Engineer: The target is a putative restriction endonuclease domain-containing protein from Streptomyces.

Target sequence: MPPQRDTHWEITFDILEQLRTTYERRQLKTDVRIDLPGHLNGFASDVVALSPDAIKGEDGRWRYQDIEFVAEVISKATAANDYGVKKAVYATAGVPVYLIVDPYTGTWHLHTLPKEDEYRSVLSLDFGTPVDLTSTVVGLTLATDAFPRD

Starting minibinder: MKLLKLLKKELAEGKKEFAKNIDPDEASSLQSQFSFDIYLAIDEADDEKEFEEIEKLLKEARKLFKEYGGDHGVEHIDFLEKKFEKRKKKQ

This is the structural model for those sequences.
Amino acid sequence: MPPQRDTHWEITFDILEQLRTTYERRQLKTDVRIDLPGHLNGFASDVVALSPDAIKGEDGRWRYQDIEFVAEVISKATAANDYGVKKAVYATAGVPVYLIVDPYTGTWHLHTLPKEDEYRSVLSLDFGTPVDLTSTVVGLTLATDAFPRD
Amino acid sequence: MKLLKLLKKELAEGKKEFAKNIDPDEASSLQSQFSFDIYLAIDEADDEKEFEEIEKLLKEARKLFKEYGGDHGVEHIDFLEKKFEKRKKKQ
């Protein structure tokens, strides 16, 4: 089944808008490809927050070393990747904060403390509970009470 | 108002970049930036003049995204148009 596109973009843009409180508009990206370590040629990440010092490489792509935060909003076509292969790739890239937002279960999963190809910490809670990122490089709390469910 | 002026300028510059036959990843990056900027402008809009400007901006963005391509560009514009219609109804 095709994913619920309105739910997907509603959550994606909601997160981007909230990140604007600490990130400049040009540090925030959606649906962009980033070269990541391994044999992957980059995949399109739903939400990316870049450091203020981020630079594009010669190929016009953003560098994984500059990523401060990634969020992926689950669709049925990509769920296994977001919970599995993408998580391992983001951890290998050293992405300090990886958030999975799952509108089908109404839950979010916050991964932190990357080491090699894994995150050493995960916190999983229901929509309605804010995502506390105040101790991370992101430095804010994301509200989830307005996230639609599928 | 300031965001709308900035968006018009960015769209004009983006047209020039697309016309240079930029690679697909650069096109996707530019399309994504336009989509987020339009989203913010829709959320901030407060009067009929701003709504008229956003409607024109959405039509221009749709043509650009269709002509030059980019991942999910049509999906972004479809979503933004629905968001815009909902925003207009609250007016």

All structures and effects on binding discussed here are computed, not measured.

What does Y39W do? In binder helix 2, Y39 rests against the target's F13 and E17 and hydrogen-bonds to E17.

Analyst: This candidate scores above the start and becomes the parent sequence. W39 keeps the E17 bond and lies against target E10 and F13, while binder S28 and S29 gain hydrogen bonds to target D31. The larger ring probably covers the target's helix better.

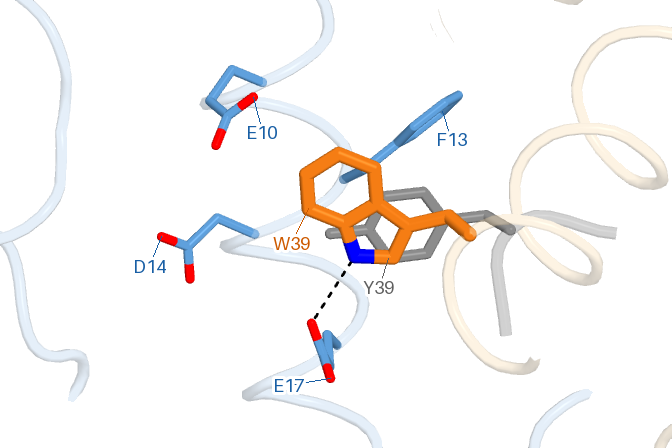
Y39W near target E10, F13, D14 and E17, with the old side chain gray, the new one orange and target residues blue. Dashes in these pictures mark polar contacts in a single prediction; the discussion ignores those that don't recur across predictions.

Engineer: And S29N, in helix 2, where serine bonds to the backbone of target D31?

Analyst: It is predicted to diminish binding sharply. N29 trades that bond for contact with target V32, and binder S32 and Q33 also lose contacts. A larger side chain may unsettle the helix's fit against the target strand.

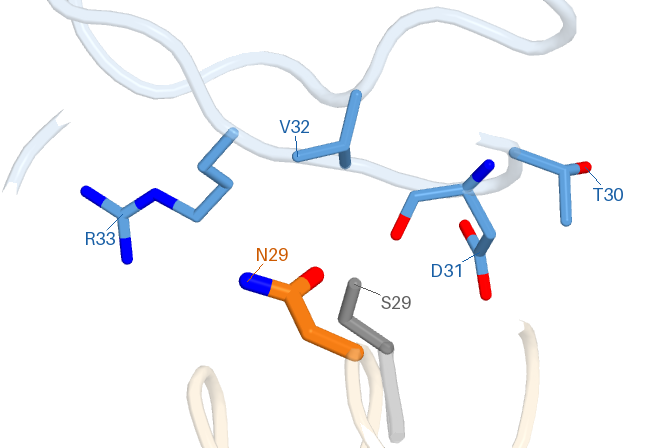
S29N beside target T30, D31, V32 and R33.

Engineer: Its neighbour S28 hydrogen-bonds to target D31. How does S28N fare?

Analyst: About level with the parent sequence, which stays. N28 only grazes D31 and binder S29 loses its bond, but a new one from binder H72 to D31 may compensate.

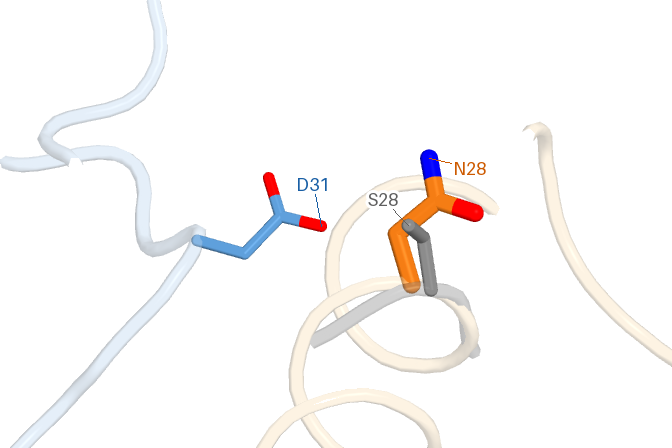
S28N beside target D31.

Engineer: D43, in helix 2, sits near target E17, another negative charge. What about D43Q?

Analyst: Predicted binding hardly moves, so D43 stays. Q43 only brushes E17, and binder K83 gains a salt bridge to target E10. Removing the repulsion seems insufficient by itself.

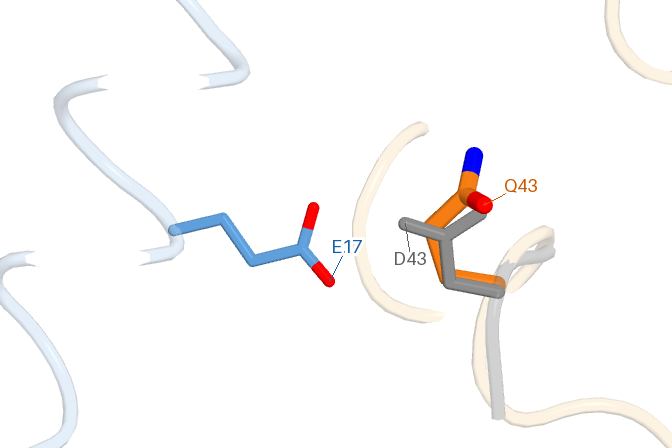
D43Q beside target E17.

Engineer: L40, on the same helix, leans on target E17. What happens with L40Y?

Analyst: The candidate scores far below the parent sequence. Y40 meets target R20, while binder Q33 loses its backbone bonds to target L28 and T30, and binder S35 leaves target F13. The bulky ring may push the helix out of position.

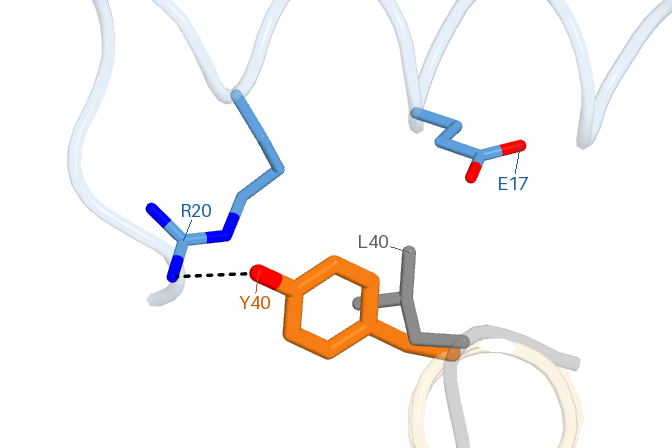
L40Y with target E17 and R20.

Engineer: What of D71P in helix 4, where the aspartate just skims target R5?

Analyst: It makes little difference and is not kept. P71 has no lasting contact with the target, so the position is probably peripheral. Binder H72 again bonds to target D31 as S29 lets go.

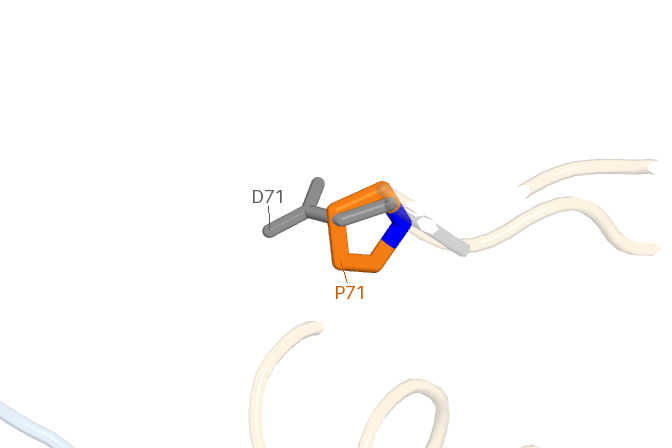
D71P, with no target residue near enough to draw.

Engineer: And W39P? This helix 2 tryptophan covers target E10 and F13 and bonds to E17.

Analyst: It is predicted to diminish binding greatly. The binder can no longer be placed reliably on the target. Proline removes the ring and lacks the backbone NH that a helix uses, so both packing and shape probably suffer.

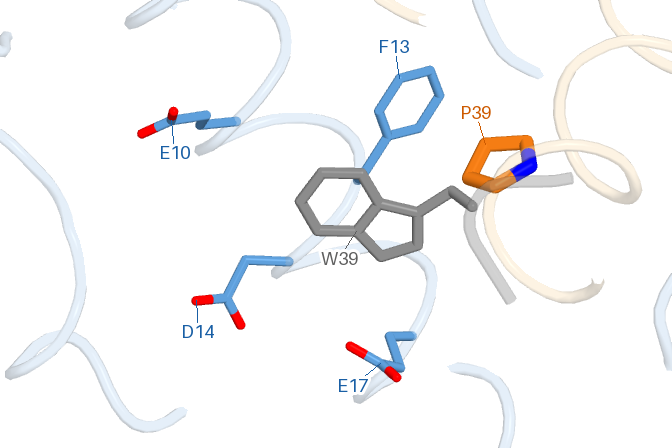
W39P with target E10, F13, D14 and E17.

Engineer: D25, in helix 2, lies against target R33 and forms a salt bridge with it. What does D25S do?

Analyst: The two score about the same, and D25 remains. Serine still touches R33, suggesting that the charge pair adds little.

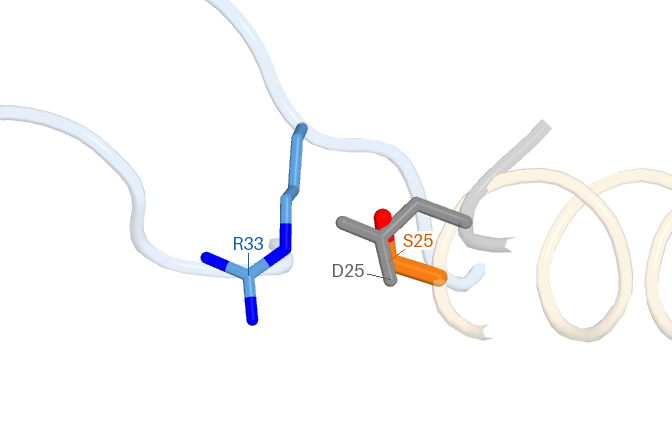
D25S beside target R33.

Engineer: Suppose helix 2 takes S32M, Q33N and D37G together. S32 contacts target T30 and bonds to D31. Q33 touches target K29 and bonds to the L28 and T30 backbone. D37 forms a salt bridge with target R25.

Analyst: That combination scores far below the parent sequence. M32 contacts target W9, T30 and D31 without the hydrogen bond, N33 makes a backbone hydrogen bond with R25 instead, and G37 gives up the salt bridge. Losing these polar links plausibly hurts, and glycine may loosen the helix, but no single mutation can be blamed.

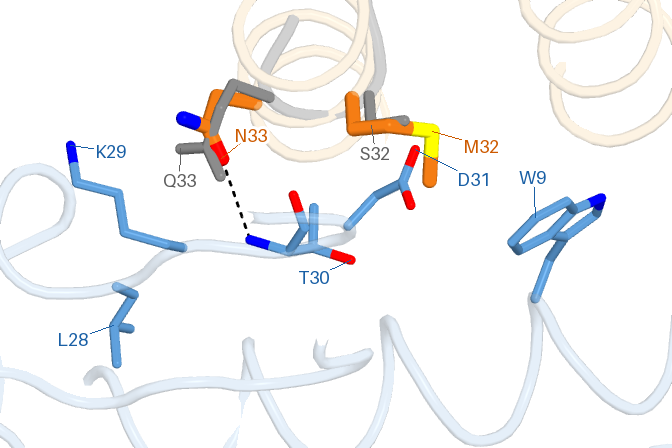
S32M and Q33N with target W9, L28, K29, T30 and D31.

Engineer: In helix 4, H76 sits against target W9 and hydrogen-bonds to it. How about H76F?

Analyst: This mutation is predicted to diminish binding substantially. F76 still touches W9, without the bond, and binder E75 loses contact with W9. Perhaps the larger rigid ring fits poorly here.

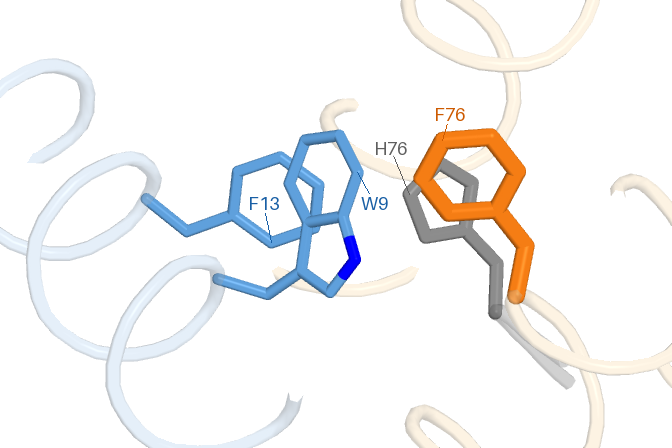
H76F with target W9 and F13.

Engineer: One turn away, H72 bonds to target R5 and touches W9. What does H72E give?

Analyst: An essentially even result, so H72 stays. E72 rests against R5, whose opposite charge may offset the lost contacts. Binder H76 also loses its bond to W9, suggesting that bond is dispensable.

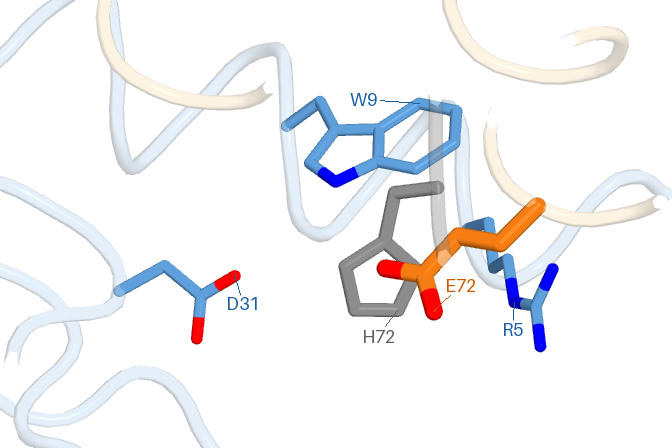
H72E with target R5, W9 and D31.

Engineer: What about Q33I in helix 2? The glutamine contacts target K29 and bonds to the backbone of L28 and T30.

Analyst: It scores far below the parent sequence. I33 scarcely reaches those residues or target R25, and binder S29 and S32 lose contacts with target D31. Glutamine's long amide can both donate and accept hydrogen bonds, which likely suits this strand in a way a hydrocarbon cannot.

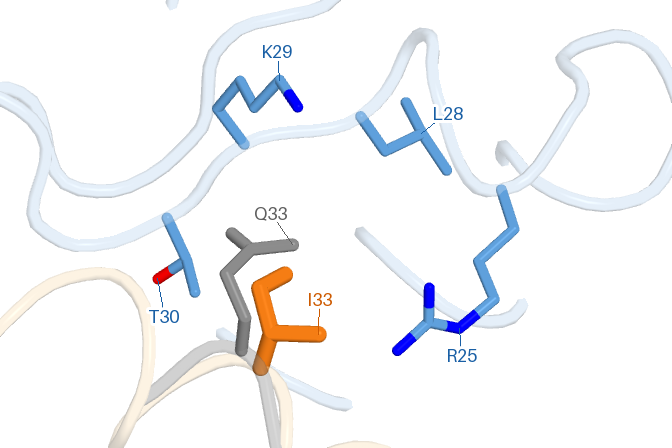
Q33I with target R25, L28, K29 and T30.

Engineer: Binder D43 still faces the like charge of target E17. How does D43S compare?

Analyst: It is predicted to boost binding, and joins W39 in the parent sequence. S43 hydrogen-bonds to E17, and W39 now rests against E17 too. Since glutamine also removes the charge without benefit, the gain probably comes from serine's small size and its hydroxyl.

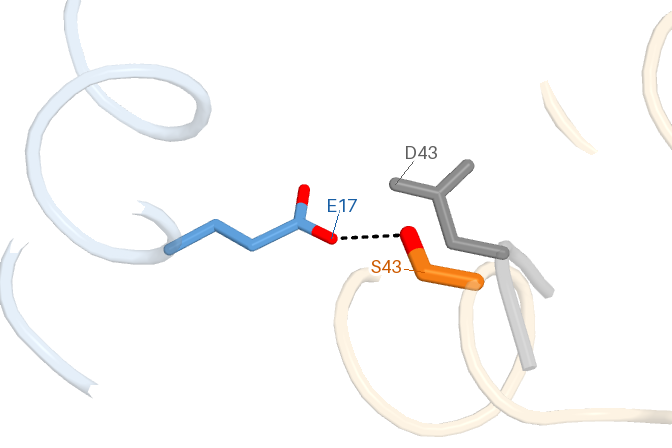
D43S beside target E17.

Engineer: And H76M, replacing the helix 4 histidine that touches and bonds to target W9?

Analyst: The prediction is about unchanged, so it is not adopted. M76 contacts W9 with no hydrogen bond. That suggests phenylalanine's problem is shape, whereas flexible methionine can adapt.

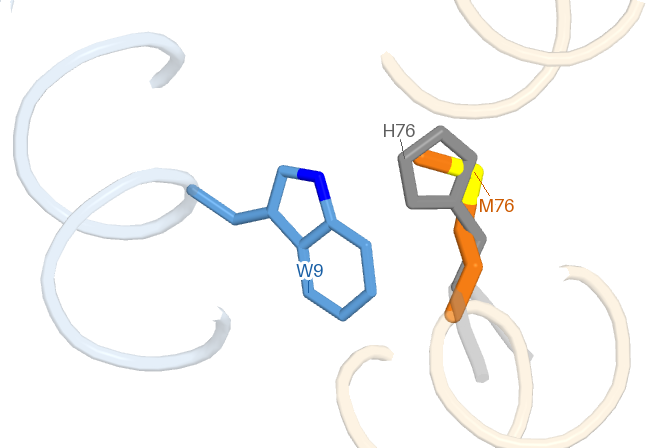
H76M beside target W9.

Engineer: What if H76M comes with L6E and F18L in helix 1? H76 bonds to target W9, L6 only grazes target R25, and F18 makes no consistent target contact.

Analyst: This candidate scores above the parent sequence, and all three mutations carry forward. E6 forms a salt bridge with R25, L18 stays off the interface, and M76 lies against W9. H76M alone is neutral, so the new charge pair is a plausible cause, though it cannot be separated from F18L or a joint effect.

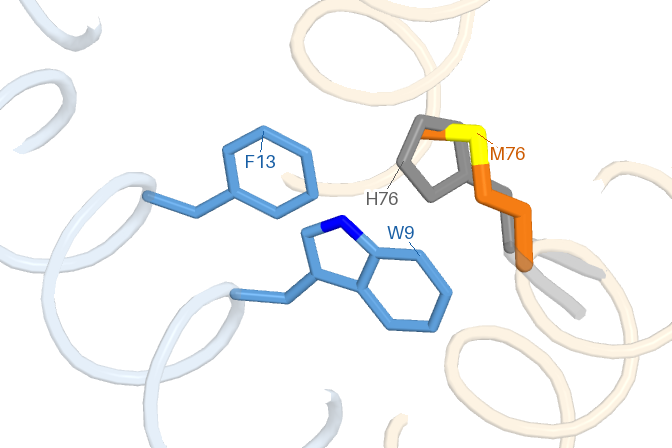
H76M with target W9 and F13.

Engineer: How do A12K, I54V and H72D do together? A12 in helix 1 and I54 in helix 3 have no stable target contacts, while H72 in helix 4 touches target R5 and W9 and bonds to R5.

Analyst: They roughly tie with the parent sequence, and none is kept. K12 and V54 remain off the interface. D72 forms a salt bridge with R5, possibly an even trade for histidine's contacts.

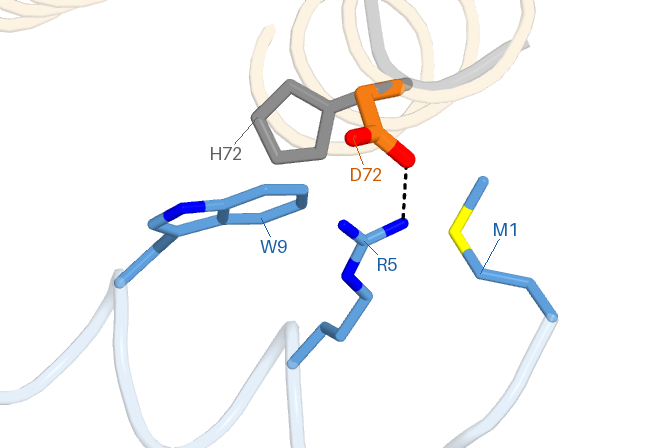
H72D with target M1, R5 and W9.

Engineer: What does D25A do, given that helix 2 aspartate's salt bridge to target R33?

Analyst: Predicted binding holds steady, and D25 stays. Alanine still contacts R33. As with serine, the salt bridge appears optional.

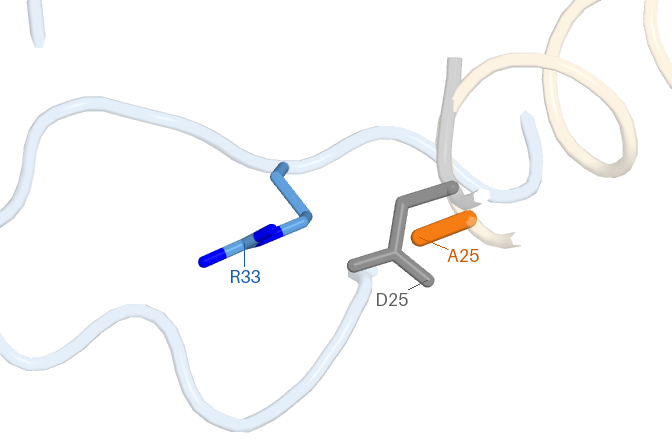
D25A beside target R33.

Engineer: Which design is best overall?

Analyst: The one carrying L6E, F18L, Y39W, D43S and H76M. It scores far above the start, and its interface is predicted with confidence.

Final sequence: MKLLKELKKELAEGKKELAKNIDPDEASSLQSQFSFDIWLAISEADDEKEFEEIEKLLKEARKLFKEYGGDHGVEMIDFLEKKFEKRKKKQ

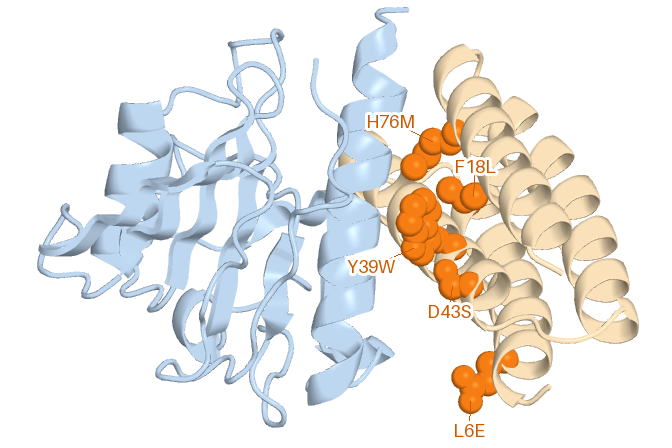
The final complex, with the target pale blue, the binder pale orange and side chains that differ from the start as orange spheres.

Engineer: What does this target want from a binder?

Analyst: The predictions favor a helix 2 that brings hydrogen bonds to the target's strand and nonpolar bulk to its helix. Along the strand, binder Q33 bonds to the L28 and T30 backbone, while small serines at 28, 29 and 32 engage D31. Over the target's F13 and E17 region, they favor a broad ring at 39, leucine at 40 and a small hydrogen-bond donor at 43. Binder F36 and F79 also contact F13, though no mutation tests them.

Acidic binder residues at 6, 10 and 37 pair with target R25. On helix 4, histidine or methionine at 76 suits target W9, and histidine or an acid at 72 suits target R5. Binder positions 25, 28 and 71 tolerate the mutations tried.

The predictions disfavor proline at 39, tyrosine at 40, phenylalanine at 76, asparagine at 29, and replacements for Q33 that give up its bonds to the target strand.